# Shaping a nanobody against a winged helix-turn-helix regulator

The target is a winged helix-turn-helix transcriptional regulator from Bacillota.

Target sequence: MLRLYNHKFKCEMELTVYLISGKWKIPILWNLKEGTMRFAEIKRQLGSVTPKMLTQQLRELEEANLVKRLVYAEIPPRVEYSLTEDAISILPILKQLSQWGTNYYHKHKVE

Starting nanobody, numbered sequentially along the chain: QVQLVESGGGLVQPGRSLRLSCAASGYIAGDYGSAWYRQAPGKQRELVASITSSGTTKYADSVKGRFTISRDNGKNTVYLQMNSLKPEDTAVYYCNVGGPAYWGQGTQVTVSS

The predicted pose of the binder on its target:
């Protein structure tokens, strides 16, 4: 039994799923490996995500210490998002998932 | 342990060229976006050039046509070729990988007669 973030997890895989599961979290992390991005840039890269959903996903990633929100004191303030060291440490795993997805696509695509 | 080491800076006359190198260790630089930033005295750090993991490049307007970012994955090194240098290019140049997570210590470039 693991306890973190006011949650109980039966095993480490349940914790991992809690941290990164859903339609948008892995794509957000995957885009941010390229560098910092503003909200509108992330939304543009994801395509169909709503602003409300992206806000919630970024908040959850921030709470999980996978994304850092950077506020620059400008007029108007500039807000950017970047990966944390925790998120960077998962990137080799995400690379393998991306490669698995590529193989899956090629096996199942309709020509 | 991730480390980035910049080199290749120096004092040069206007119109000359320099090539900056950013040697990475402890990770594979080609898996990430990379960028060069610069900071002149009394100014904010600004993006100069970036290259994505797939090789797509972007440049600040002030350096387009003069600077070229590139990456050699075999050497795990990111380069900035700086041609037609101007006094306005004088700054400390920093290499960055994976957003603000990893930064080098900087290399000084001074362009003056």
């Amino acid at each position: 039994m693991l306890r973190l973030y006011n949650h109980k997890f039966k095993c480490e895989m349940e914790l991992t799923v809690y941290l990164i599961s859903g339609k948008w979290k892995i794509p957000i992390l995957w885009n941010l490996k390229e560098g910092t991005m503003r909200f509108a840039e992330i939304k543009r890269q994801l395509g169909s995500v709503t602003p409300k959903m992206l806000t919630q996903q970024l908040r959850e990633l921030e709470e999980a210490n996978l994304v850092k929100r950077l506020v620059y004191a400008e007029i108007p303030p500039r807000v950017e998002y970047s990966l944390t060291e925790d998120a960077i440490s998962i990137l080799p795993i995400l690379k393998q998932l991306s490669q698995w997805g590529t193989n899956y696509y090629h096996k199942h695509k309709v020509e | 342990q991730v480390q980035l080491v910049e080199s290749g800076g120096g004092l040069v006359q206007p119109g000359r060229s320099l090539r900056l190198s950013c040697a990475a260790s402890g990770y594979i630089a080609g898996d990430y976006g990379s960028a060069w930033y610069r900071q002149a005295p009394g100014k904010q750090r600004e993006l100069v050039a970036s290259i994505t993991s797939s090789g797509t490049t972007k440049y600040a307007d002030s350096v387009k046509g003069r600077f070229t970012i590139s990456r050699d994955n075999g050497k795990n090194t990111v380069y900035l070729q700086m041609n037609s240098l101007k006094p306005e290019d004088t700054a400390v140049y920093y290499c960055n990988v994976g957003g603000p997570a990893y930064w080098g210590q900087g290399t000084q470039v001074t362009v003056s007669s």

All structures here are predicted, and the binding outcomes are computed from them rather than measured.

## The binder's loops and the target's helices

Is the Y27V/Y32A variant predicted to bind more tightly or more loosely than the starting design? More tightly. In the binder's CDR1, Y32 rests against the target's K33, I88 and L91, while alanine keeps only K33. V27 grazes the target's I88, where Y27 has no stable contact, and the binder's A101 gains the target's T84. Removing bulk may let the loops settle closer, though the credit cannot be divided. This variant becomes the template, the best design so far, on which the next step builds.

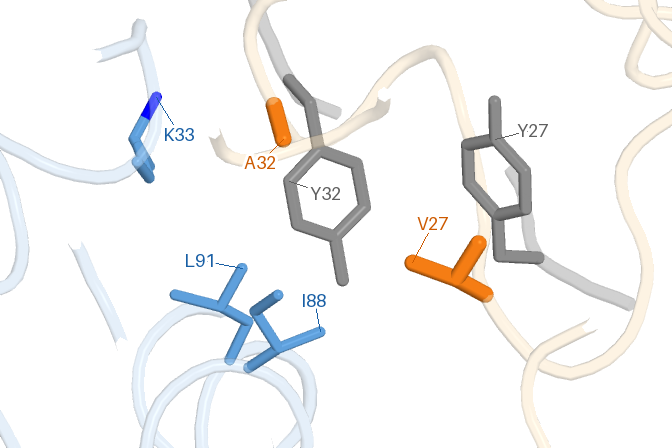
Y32A and Y27V near the target's K33, I88 and L91, with old side chains gray, new ones orange and target residues blue. Here and below, any dashes link polar atoms that lie close in one sampled model; some don't hold up in repeat predictions, and the text doesn't count them.

Is S53F/Y102F a gain-of-affinity change? No, it reduces predicted affinity. In CDR2, the binder's S53 hydrogen-bonds to the target's K33 and E34. Phenylalanine lies against the target's W30, K33 and K95 but keeps only the backbone bond to E34. In CDR3, F102 retains the target's E85 and loses I88, and the binder's G33 loses its bond to E34. The added packing apparently does not repay these losses, and the template stays.

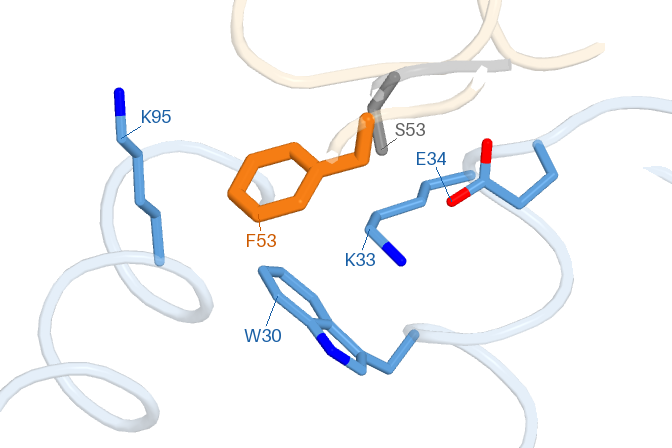
S53F beside the target's W30, K33, E34 and K95.

What does I28T/G98A/Y102M do to binding? It strengthens predicted binding. In CDR3, G98 only brushes the target, whereas the methyl group of A98 sits against the target's I88. The binder's V27 also settles onto I88, and D31 gains a backbone hydrogen bond to the target's K33. M102 keeps the target's E85 but gives up I88, and binder position 28 has no lasting contact before or after. Small nonpolar groups around I88 are a plausible explanation, and all three edits enter the template.

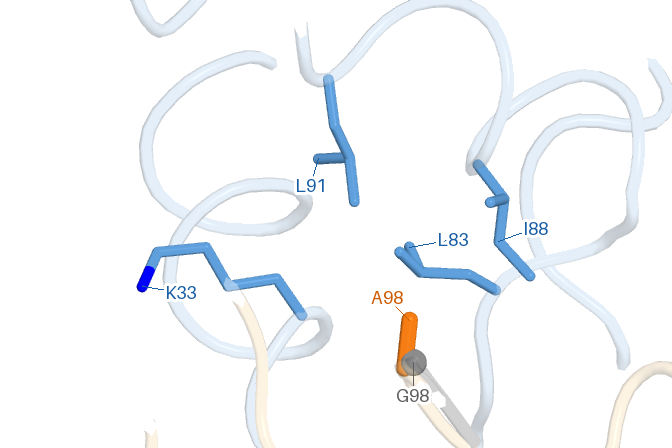
G98A among the target's K33, L83, I88 and L91.

## CDR3 and its neighbours

Would G33R/G99P/A101I outcompete the template for the target? No, it is expected to lose badly, and no reliable binding pose emerges. In the template, the binder's G33 bonds through its backbone to the target's K33 and E34, G99 skims the target's G35, and A101 meets T84. Arginine may crowd that close backbone approach, while proline stiffens CDR3 and isoleucine adds bulk. Any of them could be responsible.

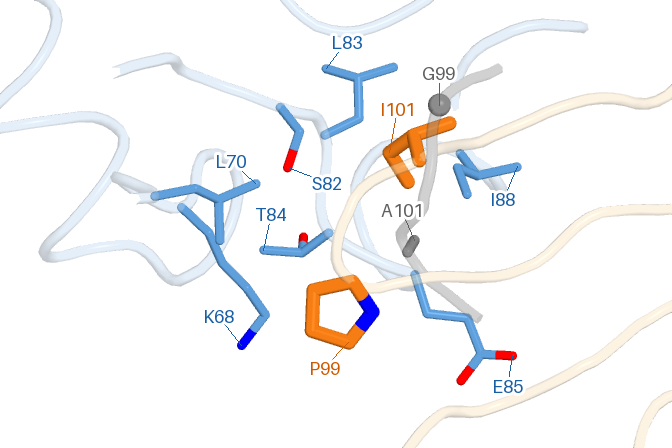
A101I and G99P near the target's K68, S82, L83 and T84.

How would G33D/A98Y/P100E change the binder's engagement with the target? Predicted engagement weakens sharply, again without a trustworthy pose. Aspartate puts a negative charge near the target's E34, tyrosine needs far more room than A98 occupies against the target's I88, and glutamate replaces a proline resting on the target's S82. Repulsion and crowding are both possible, but neither is isolated.

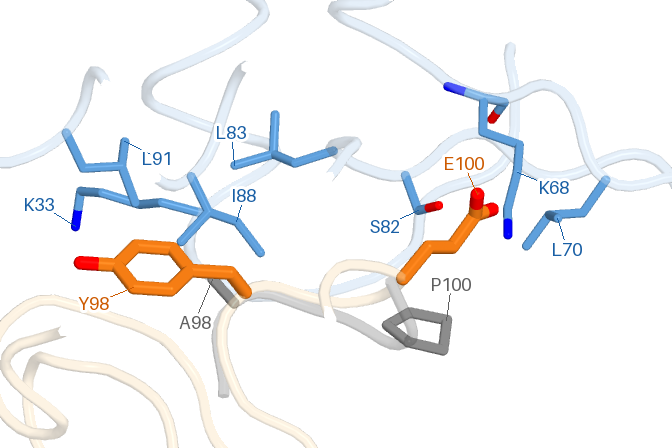
A98Y and P100E, with the variant laid onto the template's pose, near the target's S82, L83 and I88.

Relative to the template, is A98P/G99R/P100V a tighter or a looser binder? Much looser, in the model. P98 loses alanine's contact with the target's I88. R99 only brushes the target's E34, G35 and S82, and V100 exchanges proline's packing against S82 for glancing contact with L83 and I88. The binder's D31 also loses its backbone bond to the target's K33, and A101 leaves T84. The loop seems to trade a snug fit for scattered touches.

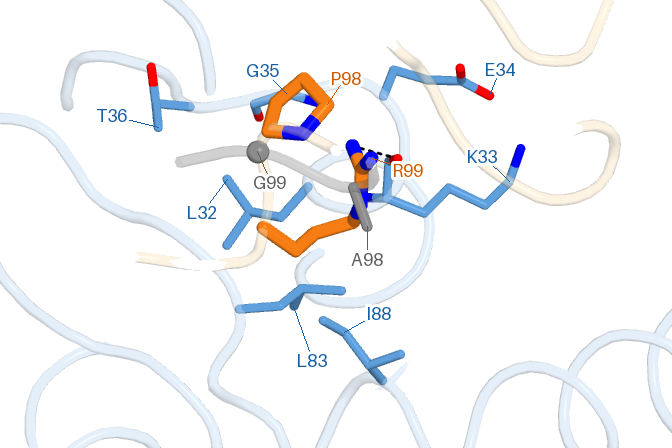
A98P and G99R, with the old binder laid onto the new pose, near the target's E34, G35, L83 and I88.

Does A32Y/A98G/A101V bring a gain in affinity? No, computed affinity falls. The binder's Y32 regains the target's I88 and L91 and even hydrogen-bonds to the I88 backbone, while V101 keeps the target's T84. However, G98 and V27 no longer press against I88, and P100 leaves the target's S82. A single large residue reaching I88 may be a poor substitute for several small ones surrounding it.

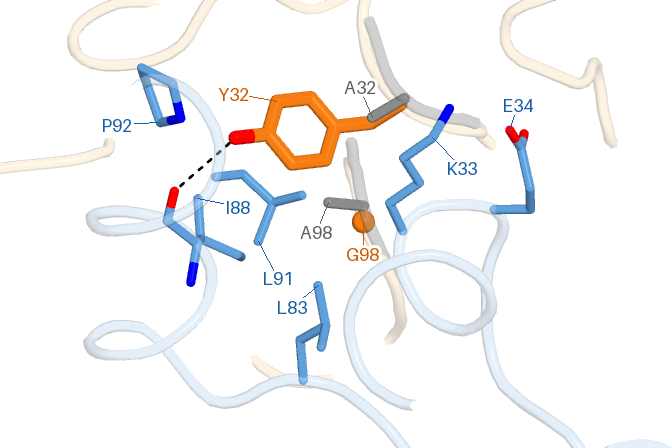
A32Y and A98G near the target's K33, I88 and L91.

What does T52I/P100G do to binding? It is predicted to strengthen it. In CDR2, isoleucine lies against the target's E34, which threonine only grazes. G100 gives up proline's packing against the target's S82, but in this design the binder's G99 and A101 form backbone-to-backbone hydrogen bonds with L83, on a target strand. Glycine's flexibility may permit that pairing.

The binder's N-terminal Q1 and V2 also engage the target's E85. S53 loses its bond to the target's K33, and A101 leaves T84 to lie against K68. Both edits join the template.

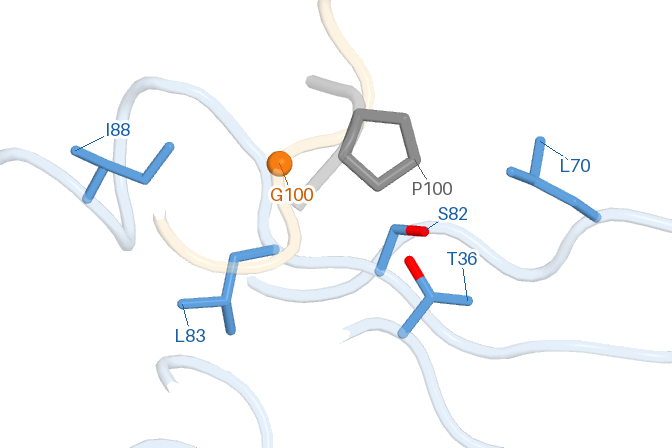
P100G beside the target's S82, L83 and I88.

## CDR1 and the contacts around it

Would A32Y/A101V outcompete this template? No, the prediction puts it far behind. The binder's Y32 adds contact with the target's L91, and S53 recovers its bond to K33. V101 still touches the target's K68 but lacks alanine's backbone bond to L83, and the binder's Q1 and V2 release E85. The larger side chains may shift the binder enough to break these contacts.

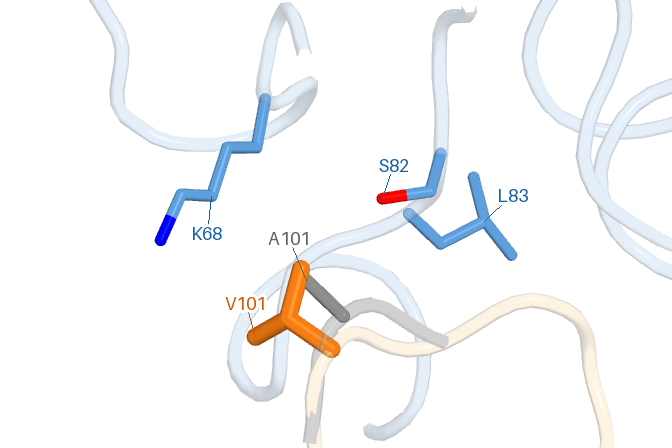
A101V beside the target's K68, S82 and L83.

How would G26A/G33P/I52S change engagement? It greatly weakens modelled engagement, leaving no credible pose. Proline lacks the backbone NH of the binder's G33 and restricts its geometry, which could disrupt the bonds to the target's K33 and E34. Serine also removes the bulk that I52 lays against E34, while A26 replaces a glycine only marginally in contact with the target's I88.

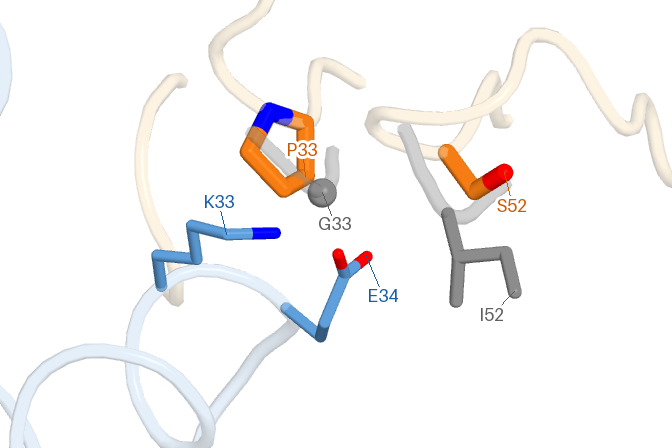
G33P and I52S beside the target's K33 and E34.

Is V27Y/A32Y a tighter or a looser binder than the template? It is predicted to be far looser. This step restores both original CDR1 tyrosines. Y27 loses valine's contact with the target's I88, while Y32 adds L91. The binder's V97 and A98 make new contacts, but Q1 and V2 again leave the target's E85. Every variant restoring Y32 falls behind its template, which suggests that alanine fits better, although tyrosine is never tested alone.

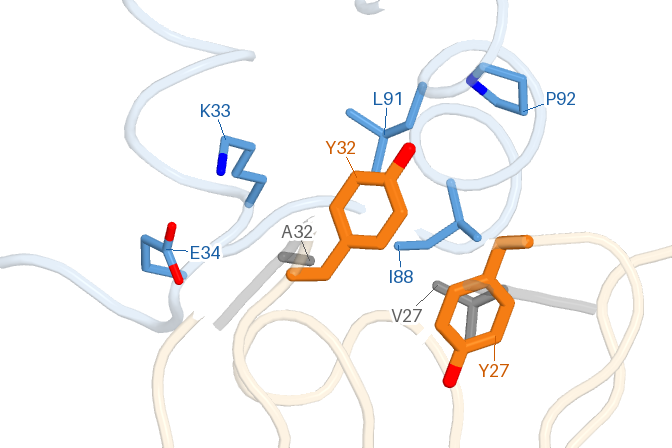
A32Y and V27Y near the target's K33, I88 and L91.

## Backbone contacts along the target's helix and strand

Is G99M/G100M a gain-of-affinity change? No, predicted affinity drops steeply. Both methionines find partners on the target, M99 at G35 and T36, and M100 at I88. Yet the backbone bonds from binder positions 99 and 101 to the target's L83 disappear, and M102 loses E85 and I88. CDR3 appears to gain more from lying close along the strand than from extra hydrophobic surface.

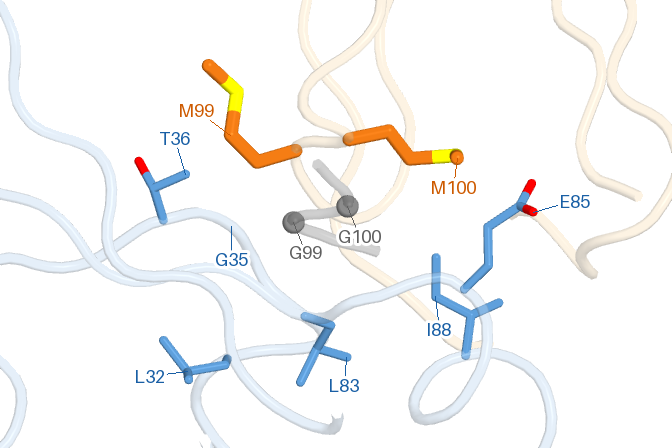
G99M and G100M near the target's G35, T36, L83 and I88.

What does D31N/G33N do to binding? It severely weakens predicted binding, and the model cannot place the binder with confidence. In the template, the binder's D31 forms a salt bridge with the target's K95, which neutral asparagine cannot preserve. The binder's N33 adds a side chain where glycine approaches the target's K33 and E34. Either loss of charge or crowding could explain the result.

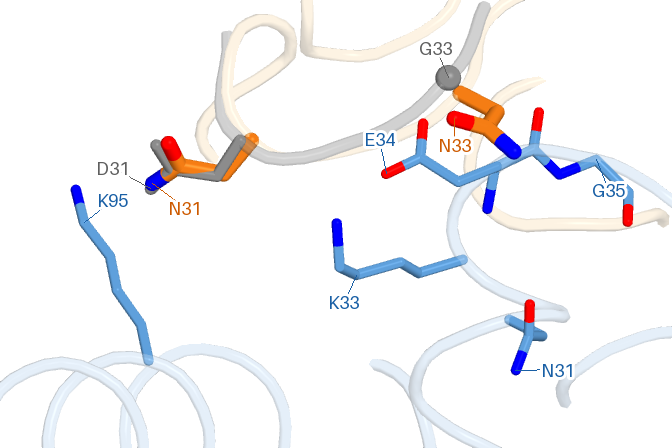
D31N and G33N, with the variant laid onto the template's pose, near the target's K33, E34 and K95.

Would A32L/S53K/A101L outcompete the template? No, it is expected to lose by a wide margin, with no dependable pose. Leucines replace the small alanines lying against the target's K33 and K68. Lysine might seem a natural partner for the target's E34, but it removes the hydroxyl of the binder's S53 and brings positive charge near the target's K33. Excess bulk is a possible common cause.

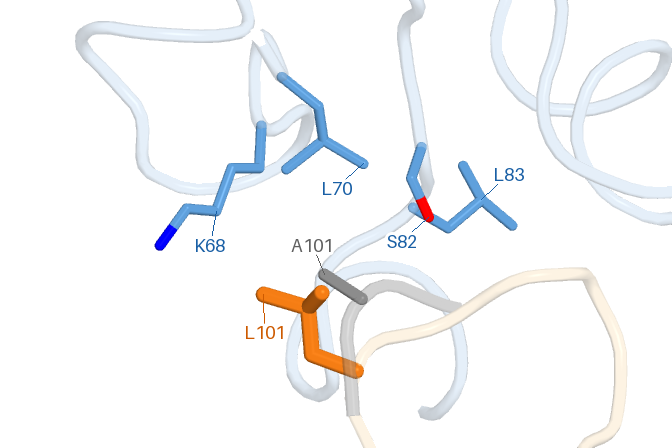
A101L near the target's K68, L70, S82 and L83.

How would A32S/G33L/S53P change engagement? Computed engagement falls drastically, and no convincing pose remains. All three binder positions face the target's K33 and E34. Serine makes position 32 more polar, leucine enlarges position 33, and proline strips position 53 of its hydroxyl and backbone NH. Together they probably disturb the hydrogen bonds at this part of the helix.

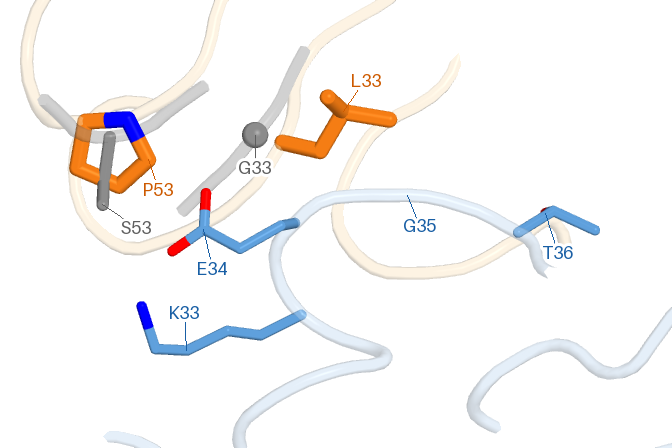
G33L and S53P, with the variant laid onto the template's pose, beside the target's K33, E34, G35 and T36.

Relative to the template, does G26Y/V97M/A101R bind more tightly or more loosely? Much more loosely, by prediction. In the binder, Y26 gains packing against the target's I88, while M97, like valine, only skims it. R101 reaches the target's L70 and forms a salt bridge with E80, but gives up K68 and the backbone bond to L83. The binder's Q1 and V2 also lose E85. The new salt bridge apparently cannot make up for these losses.

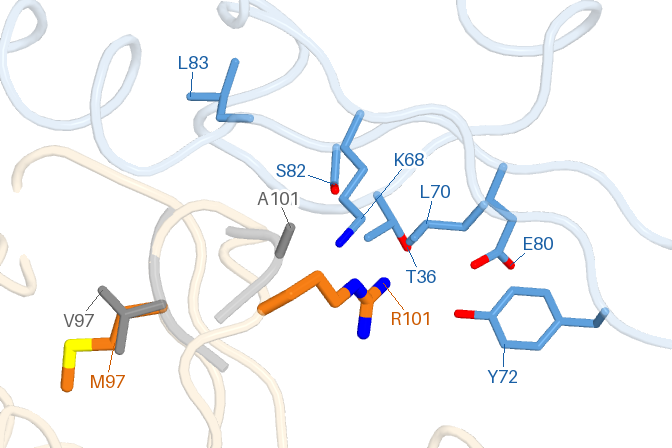
A101R and V97M near the target's K68, L70, E80 and L83.

## The interface as a whole

The best design overall is the template formed at the T52I/P100G step, carrying Y27V/I28T/Y32A/T52I/G98A/P100G/Y102M. It is predicted to bind far better than the start, although its modelled interface is only moderately certain.

Final sequence: QVQLVESGGGLVQPGRSLRLSCAASGVTAGDAGSAWYRQAPGKQRELVASIISSGTTKYADSVKGRFTISRDNGKNTVYLQMNSLKPEDTAVYYCNVAGGAMWGQGTQVTVSS

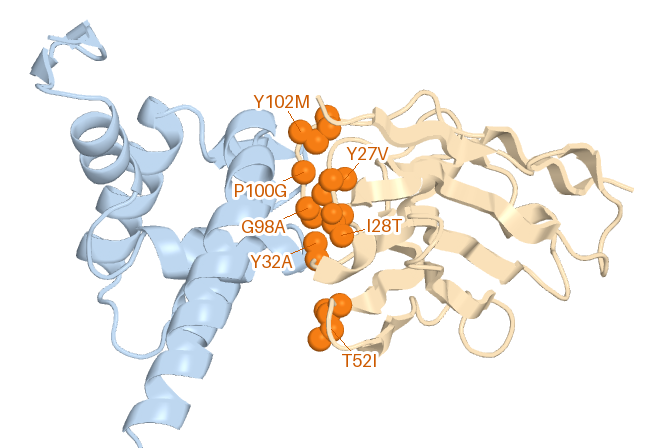
The final complex, with the target pale blue, the binder pale orange and side chains that differ from the start shown as orange spheres.

The predictions favor a close fit built from small residues and backbone hydrogen bonds. Because the edits come in groups, the preferences at individual positions remain inferences.

At the target's K33 and E34, the favored binder has a small A32, an unobstructed G33 backbone, a nonpolar I52 and a hydrogen-bonding S53, with the acidic D31 paired to the target's K95. The target's I88 suits aliphatic side chains, supplied by the binder's V2, V27, A98 and M102. Along the target's strand, the binder's G99, G100 and A101 seem to need little or no side chain so that the loop can pair with L83. The binder's N-terminus adds backbone bonds to the target's E85, and its framework Q44 bonds to the backbone of the target's A73.

The predictions argue against replacing the binder's G33, since every variant that does so loses a reliable pose. They also disfavor bulky residues at binder positions 32, 53 and 98 to 101, and new side-chain contacts that come at the expense of the backbone bonds to the target's E34, L83 or E85.